The surface this binder covers is a mostly helical patch on a flagellar protein from Parvularcula. Its middle is largely nonpolar, made of alanine, phenylalanine, leucine and methionine, with basic residues toward one edge and aspartates along others. The binder is an 86-residue miniprotein that starts with its second and third helices laid against the patch.

Target sequence: MGLRLRLRPNERIIVNGCVLTNGDRRNTITVSSFGQVLRGKYVLQPEDAKTPIRRLYFTIQMLLISGCDDKMLRHASKLGAFVFTHMEDDDERADLLQAMDMVHLRDFYKALVKLHPLLELGQEAEEATEVPSELEAENQAFHAAVQERMTSKSMERAHG

Starting binder: QEEEEEIIKEVIKILKKFLKKLLKLLKGTSLSKEAVRAFRLLLRYLDIIEEDNDDDDFEEFIEFYIFFIEYIFKQFFKRRRKRRRR

This is the structural model for those sequences.
Amino acid sequence: MGLRLRLRPNERIIVNGCVLTNGDRRNTITVSSFGQVLRGKYVLQPEDAKTPIRRLYFTIQMLLISGCDDKMLRHASKLGAFVFTHMEDDDERADLLQAMDMVHLRDFYKALVKLHPLLELGQEAEEATEVPSELEAENQAFHAAVQERMTSKSMERAHG
Amino acid sequence: QEEEEEIIKEVIKILKKFLKKLLKLLKGTSLSKEAVRAFRLLLRYLDIIEEDNDDDDFEEFIEFYIFFIEYIFKQFFKRRRKRRRR
Repeated sequence: MGLRLRLRPNERIIVNGCVLTNGDRRNTITVSSFGQVLRGKYVLQPEDAKTPIRRLYFTIQMLLISGCDDKMLRHASKLGAFVFTHMEDDDERADLLQAMDMVHLRDFYKALVKLHPLLELGQEAEEATEVPSELEAENQAFHAAVQERMTSKSMERAHG
Repeated sequence: QEEEEEIIKEVIKILKKFLKKLLKLLKGTSLSKEAVRAFRLLLRYLDIIEEDNDDDDFEEFIEFYIFFIEYIFKQFFKRRRKRRRR
């Protein structure tokens, strides 16, 4: 029924967004009711958040602890978009997108659980990827249409 | 400068409106869950760029936009292939 946790000396865990720090000796606690628990490898340290995806994870971890800060939520979304564009595997991209949906629904715990398997991926240097010529042409056409609309808007402001 | 920044913000507003309308029209059809999620993240990113006054974000946005659209097309074609096999 309860979740029994055997804590190492000075171990930090996160329970329902609260950071608990164990004392100087090994102790056992029981989470007797419903609780979202992060411990061990699931708690990322600041010094381990060096890659973009680990920075994203750490930002979401901070959101879980802080109870949601709009500035930090925006930062997580920008990091999510950045990580998305630098991923190569579409299955990994799908997992990232699910996690980002969870972030936007403010379910940070589930987002962290979803992201964790991805943290060991992408430890290699990130590289720019070339855009297929067909998609580049489509994007250029779309971009040109947007620019044309912006030009019309600018003229309206000048005359209005 | 300030004039270029205002043009960028207007472009972003137009793009957001277009993408939201497109997503709404496509959600009731055969668009995959993955494509919908990509649309959402892209729209979220555009909201942030619009609120931020950082011109460097626009260049990065163009690169991000291309990758999102590529992914969305890929998911759309993948789903249509499954339908044809039925």

All structures and binding outcomes here are computed predictions, not laboratory measurements. A script chooses the mutations, and each mutant is built on and compared with the parent sequence, meaning the best design so far.

The binder's Phe67, in the third helix, rests on the target's Thr85. With tyrosine in place of Phe67, does the mutant retain, exceed or fall short of the parent's binding? It is predicted to retain it. The binder shifts, but the ring still meets Thr85, so the added hydroxyl seems to matter little. The parent sequence stays.

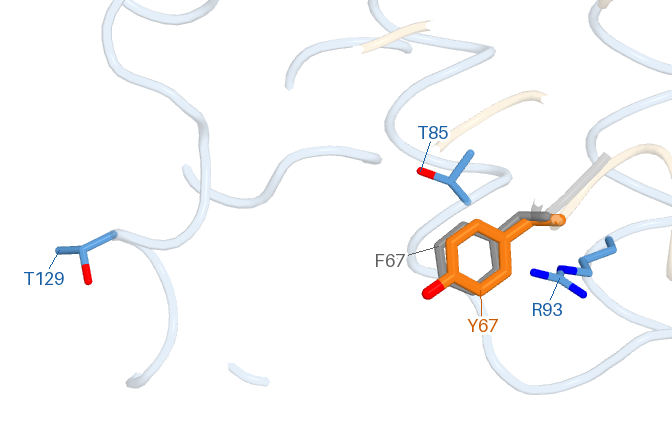
Tyrosine (new, orange) in place of Phe67 (old, gray), with the target's Thr85, Arg93 and Thr129 in blue. Throughout, dashed lines are the polar contacts of just the one model drawn; the text goes by what most predictions agree on, which may be fewer bonds.

In the binder's second helix, Arg37 lies across the target's Leu97, Gln98 and Asp101, forming a salt bridge with the aspartate. How does asparagine in place of Arg37 change binding? It erodes predicted binding severely, and the binder can no longer be placed with confidence. Asparagine is short and neutral, so it probably supplies neither the reach nor the charge of arginine.

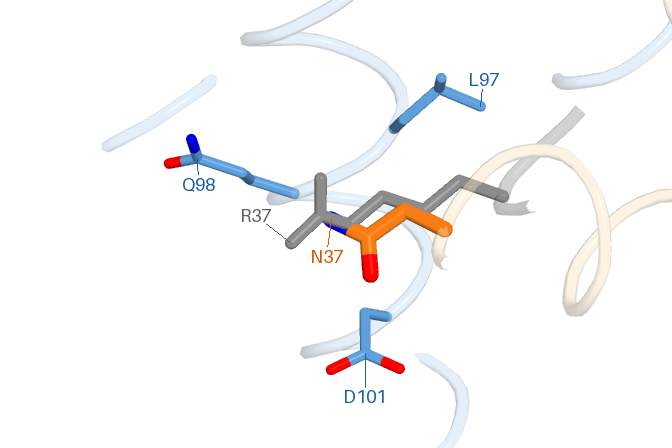
Asparagine in place of Arg37, with the target's Leu97, Gln98 and Asp101.

The binder's Arg44 leans on the target's His104. Does threonine in place of Arg44 improve binding? No, the prediction is roughly neutral, and the mutation is dropped. Threonine keeps the histidine contact in a shifted pose, which suggests that this position does not need a positive charge.

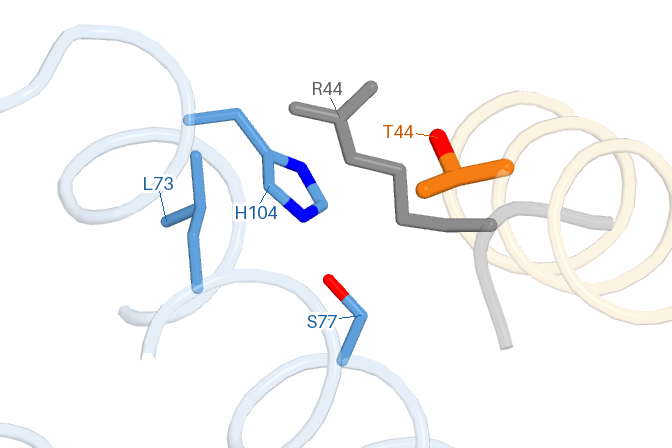
Threonine in place of Arg44, with the target's Leu73, Ser77 and His104.

The binder's Arg40 also forms a salt bridge with the target's Asp101. Is binding worse or better with tyrosine in place of Arg40? Far worse, by the prediction, and no reliable complex emerges. A neutral ring cannot pair with a carboxylate as arginine does, which is the likely cost.

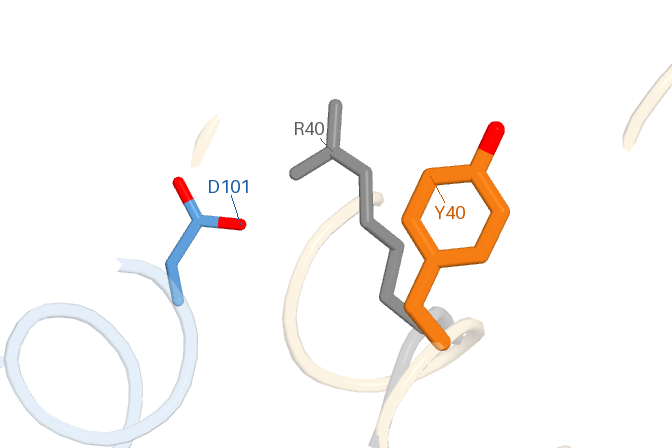
Tyrosine in place of Arg40, with the target's Asp101.

Tyr65, in the binder's third helix, has no consistent contact with the target. Does phenylalanine in place of Tyr65 match, beat or trail the parent sequence? It about matches it in computed binding, so tyrosine stays. The pose moves, but the new ring finds no lasting partner either, presumably leaving the hydroxyl little to affect.

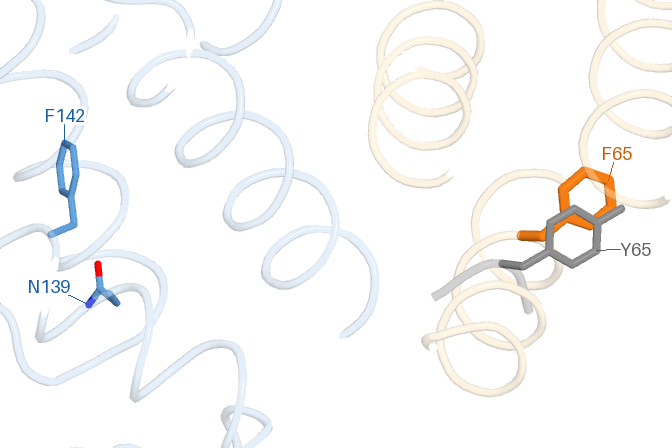
Phenylalanine in place of Tyr65, with the target's Asn139 and Phe142.

Back at the binder residue that leans on the target's His104, what does isoleucine in place of Arg44 do? It boosts predicted binding, and this mutant becomes the parent sequence. The binder resettles with isoleucine against the same histidine. Since threonine made little difference, removing the charge is unlikely to be the whole explanation; isoleucine's larger nonpolar surface may suit the ring better.

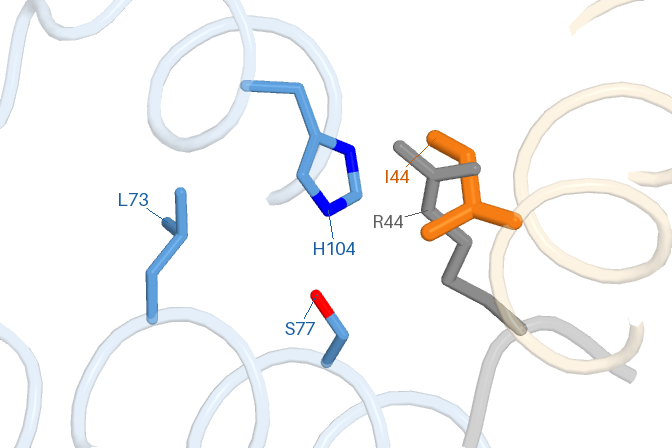
Isoleucine in place of Arg44, with the target's Leu73, Ser77 and His104.

The binder's Leu41 touches the target's Leu97 and Met100, its Ile48 touches the target's Arg74 and Lys78, and its Glu4 has no regular partner. Do methionine in place of Glu4, proline in place of Leu41 and methionine in place of Ile48 improve binding? No, together they make modelled binding worse.

Both interface positions keep their partners, and Met48 adds the target's Ser77. But the pose shifts: the binder picks up the target's Phe142, its Arg37 leaves Leu97 and Gln98 of the target, and its Asp52 loses a salt bridge to Lys78. Proline, which disrupts helices, is the natural suspect, though it is not tested alone.

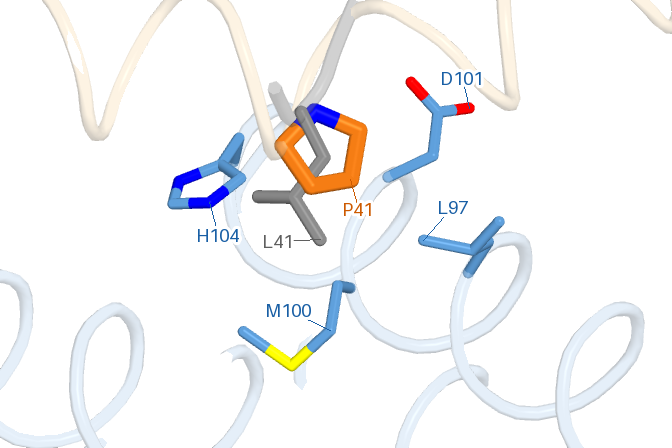
Proline in place of Leu41, with the old binder laid onto the new pose and the target's Leu97, Met100, Asp101 and His104.

In the parent carrying Ile44, the binder's Arg40 both presses against the target's Asp101 and pairs with its charge. Is tyrosine in place of Arg40 better or worse in this setting? Predicted binding is again far worse. The tyrosine makes no lasting contact, and the binder's Phe68 comes away from the target's Thr85. The charge pair appears to help hold this parent in position.

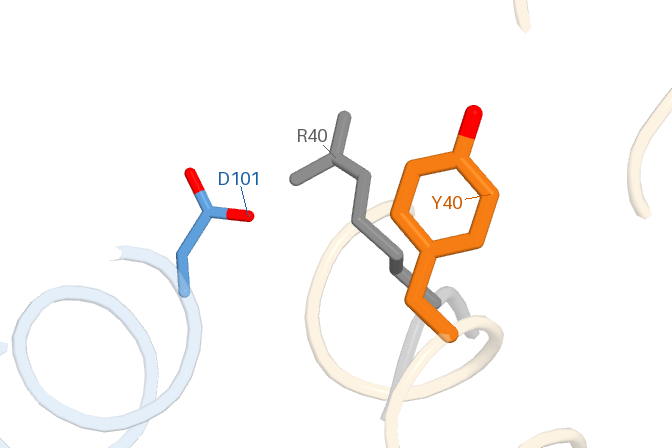
Tyrosine in place of Arg40 in the Ile44 binder, with the target's Asp101.

The methyl group of the binder's Ala38 sits against the target's Leu97. With glycine in place of Ala38, does the mutant retain, exceed or fall short of the parent's binding? It exceeds it in the prediction and is carried forward.

Glycine only grazes Leu97, but its neighbors rearrange. The binder's Glu34 reaches the target's Ala94, and its Leu41 trades Leu97 for the target's Ser77 and Ala81. The binder also loses its Asp52 salt bridge and the contact from its Phe64 to the target's Phe82. Glycine usually destabilizes a helix, so the benefit may come from room to settle differently.

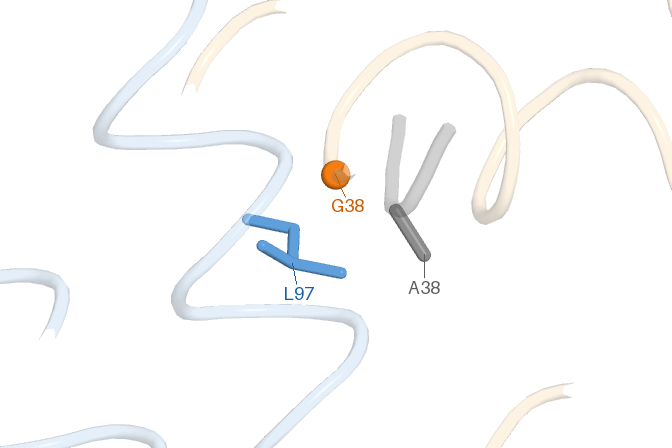
Glycine in place of Ala38, with the target's Leu97.

The binder's Arg37 now lies on the target's Leu97, Gln98 and Asp101 without a salt bridge. How does leucine in place of Arg37 affect binding? It weakens it in the model and is not kept. Leucine touches the same residues, and the binder's Glu34 gains a hydrogen bond to Gln98, but its Arg40 loses the bridge to Asp101. Leaving that aspartate unpaired may outweigh the gain.

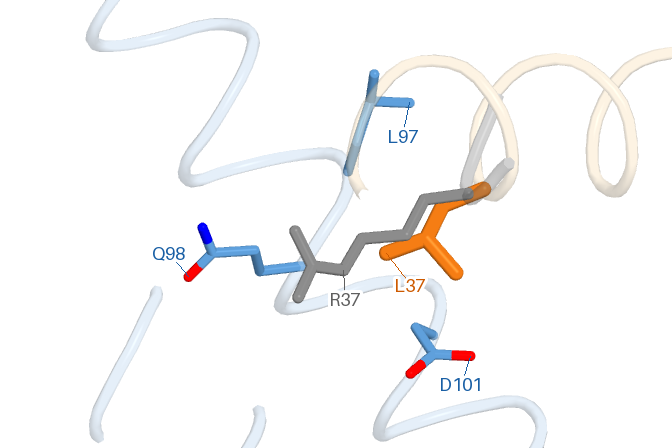
Leucine in place of Arg37, with the target's Leu97, Gln98 and Asp101.

The binder's Glu34 touches the target's Ala94, while its Phe64 nestles against the target's Ala81 and Phe84. Do tyrosine in place of Glu34 and methionine in place of Phe64 help? No, expected binding falls sharply, with no trustworthy pose to inspect. Trading a rigid ring for a flexible chain may loosen the nonpolar center, but either mutation could be responsible.

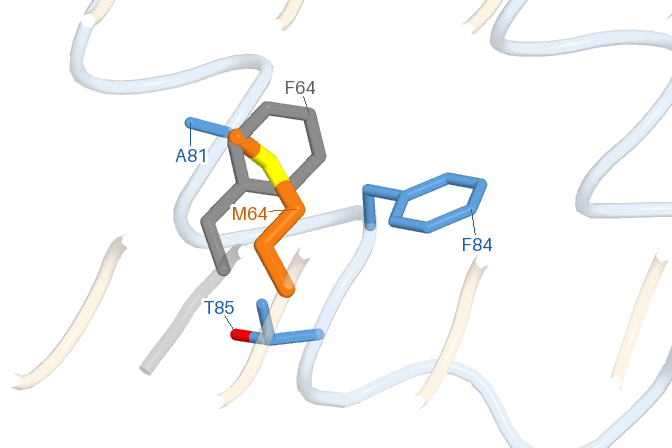
Methionine in place of Phe64, with the target's Ala81, Phe84 and Thr85.

Is binding worse or better with just tyrosine in place of Phe64, the binder's ring on the target's Ala81 and Phe84? Much worse, as computed, and the binder's placement becomes uncertain. The only addition is a hydroxyl, which may be crowded or short of a hydrogen-bond partner in these nonpolar surroundings.

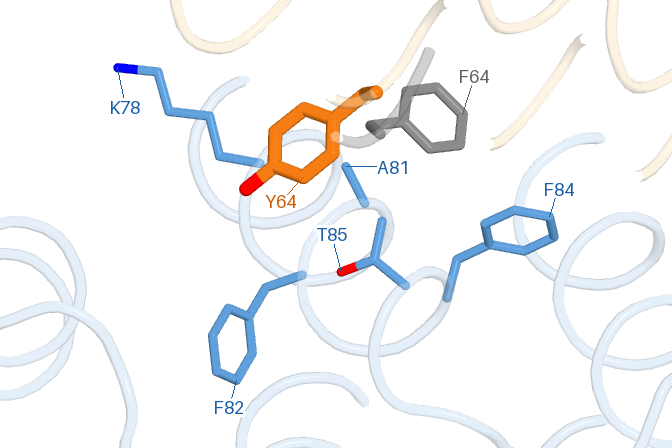
Tyrosine in place of Phe64, with target residues including Ala81, Phe84 and Thr85.

The binder's Glu51 skims the target's Arg74, its loop residue Asp54 makes no stable contact, and its Phe67 rests on the target's Thr85. With isoleucine in place of Glu51, asparagine in place of Asp54 and lysine in place of Phe67, does binding hold, rise or fall? It is predicted to rise, and all three join the parent sequence.

Ile51 now lies against Arg74, Lys67 keeps the Thr85 contact, and the binder's Asp52 regains its salt bridge to the target's Lys78. Isoleucine may suit the hydrocarbon stretch of the arginine, but the credit cannot be divided among the mutations.

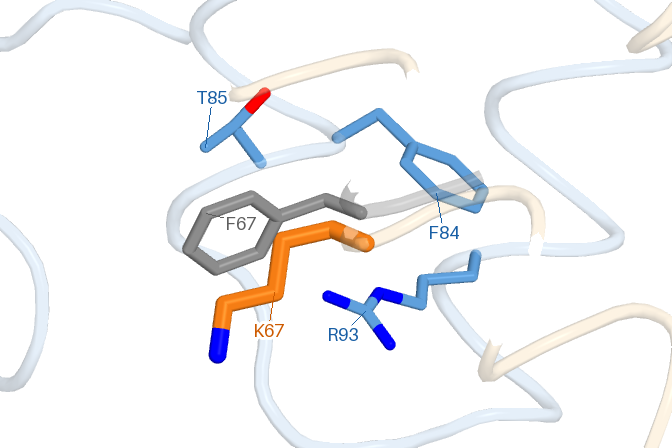
Lysine in place of Phe67, with the target's Phe84, Thr85 and Arg93.

The binder's Tyr45 covers the target's Lys78 and Ala81. What does glutamate in place of Tyr45 do to binding? It greatly erodes it in the prediction, leaving no convincing pose. Although glutamate could in principle pair with the lysine, it probably gives up broad ring packing and brings a charge too near the nonpolar alanine.

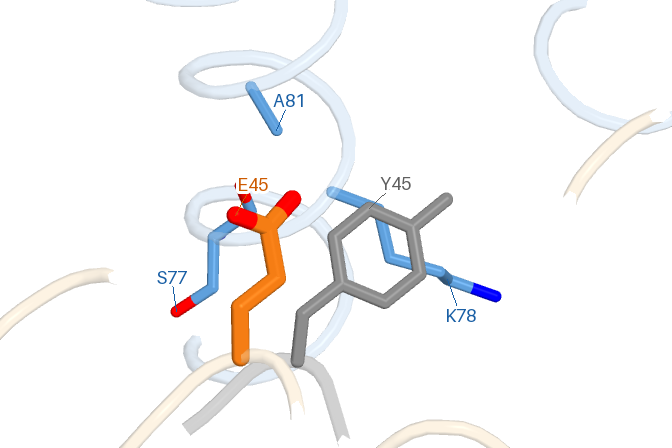
Glutamate in place of Tyr45, laid onto the parent's pose, with the target's Ser77, Lys78 and Ala81.

The binder's Gly38 brushes the target's Leu97, its Phe64 meets the target's Ala81 and Phe84, and its Tyr71 spans the target's Phe84, Asp90 and Arg93. Do methionine in place of Gly38, histidine in place of Phe64 and lysine in place of Tyr71 improve binding? No, they make computed binding far worse, and no dependable arrangement is found. Added bulk at position 38 and added polarity near Phe84 are both plausible causes.

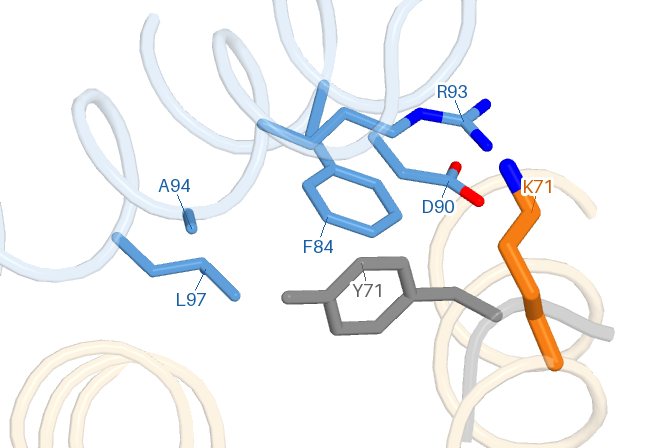
Lysine in place of Tyr71, laid onto the parent's pose, with target residues including Phe84, Asp90 and Arg93.

The binder's Glu63 only just reaches the target's Thr85, and its Tyr71 still spans the target's Phe84, Asp90 and Arg93. Is binding worse or better with serine in place of Glu63 and phenylalanine in place of Tyr71? Neither; the prediction is about unchanged, and the parent stays. Serine remains marginal, while phenylalanine keeps the ring's partners and adds the target's Ala94 and Leu97. The hydroxyl at position 71 looks dispensable.

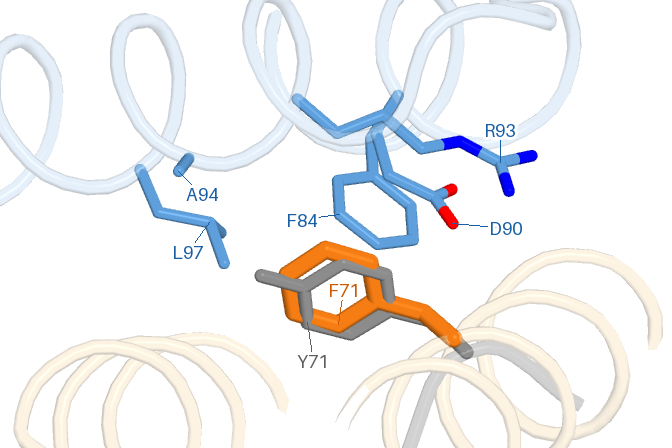
Phenylalanine in place of Tyr71, with the old binder laid onto the new pose and the target's Phe84, Asp90, Arg93, Ala94 and Leu97.

In the current parent, the binder's Arg37 touches the target's Leu97 and Gln98 and again bridges to Asp101, while its Leu41 touches the target's Ala81. With leucine in place of Arg37 and phenylalanine in place of Leu41, does the mutant match, beat or trail the parent? It beats it in predicted binding and becomes the parent sequence.

Phe41 spreads over the target's Ser77, Gly80, Ala81, Met100 and His104, and Leu37 stays on Gln98 and Asp101. The binder's Glu34 gains a hydrogen bond to Gln98 and its Asp52 meets the target's Arg74, though its Arg40 loses the Asp101 bridge. Leu37 alone hurt an earlier parent, so the gain probably comes from the ring filling space over small target residues.

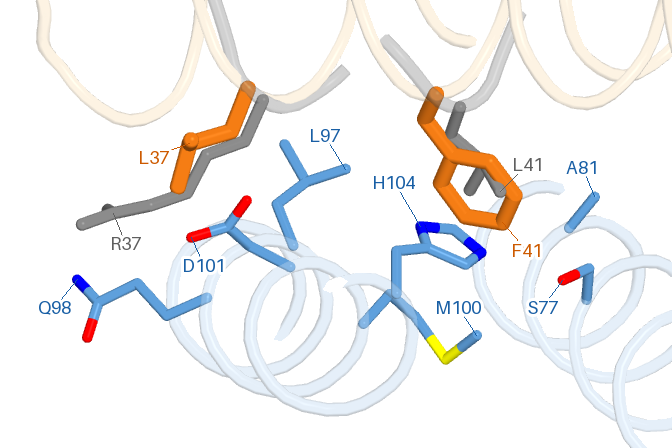
Phenylalanine in place of Leu41 and leucine in place of Arg37, with target residues including Ser77, Ala81, Met100 and Asp101.

The binder's Ile44 sits on the target's His104, its Glu60 lightly touches the target's Phe82 and Pro132, and its Phe64 lies on the target's Ala81 and Phe84. Do proline in place of Ile44, isoleucine in place of Glu60 and tyrosine in place of Phe64 improve binding? No, modelled binding is worse.

Pro44 meets the target's Arg74 instead of His104, Ile60 makes only glancing contacts, and Tyr64 adds a backbone hydrogen bond with the target's Thr85. Elsewhere in the binder, Arg40 recovers its bridge, but Glu34 loses contacts and Phe41 leaves His104. A proline-distorted helix and the tyrosine, harmful alone earlier, may both contribute.

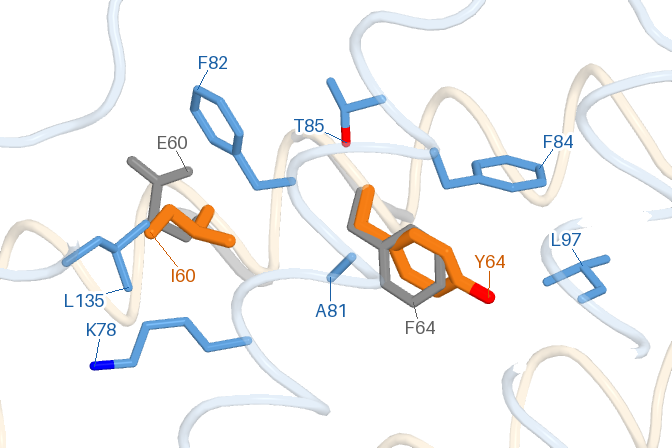
Tyrosine in place of Phe64 and isoleucine in place of Glu60, with target residues including Ala81, Phe82, Phe84 and Thr85.

The best design overall is therefore the mutant that brings in Leu37 and Phe41, on top of Gly38, Ile44, Ile51, Asn54 and Lys67. It is predicted to bind far better than the starting binder, and its interface is modelled with confidence.

Final binder: QEEEEEIIKEVIKILKKFLKKLLKLLKGTSLSKEAVLGFRFLLIYLDIIEIDNNDDDFEEFIEFYIKFIEYIFKQFFKRRRKRRRR

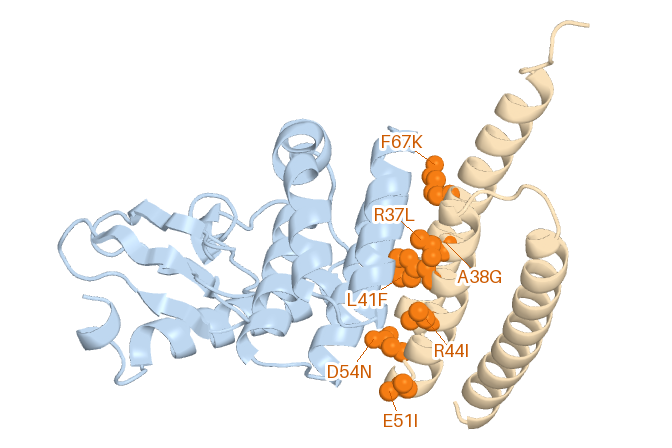
The final complex, with the target pale blue, the binder pale orange and side chains that differ from the start as orange spheres.

So what does this target want from a binder? The predictions favor aromatic rings over its nonpolar middle: the binder's Phe41 across the target's Gly80, Ala81 and Met100, its Tyr45 on the target's Lys78 and Ala81, and its Phe64, Phe68 and Tyr71 around the target's Phe84. Binder position 64 prefers plain phenylalanine, whereas 71 appears to accept tyrosine or phenylalanine, and 67 needs no ring. They also favor glycine at 38 and isoleucine at 44, against the target's His104.

Around the rim, the favored design pairs the binder's Asp52 with the target's Arg74 and Lys78, its Asp57 with that same lysine, and its Lys74 with the target's Asp90. Its Ile48 and Ile51 lie along the basic edge, and its Glu34 hydrogen-bonds to the target's Gln98. Arginines at binder positions 37 and 40, facing the target's Asp101, look worth keeping unless new packing compensates, as Phe41 seems to. The predictions argue against asparagine at 37, tyrosine at 40 or 64, glutamate at 45 and, less certainly, proline within the second helix.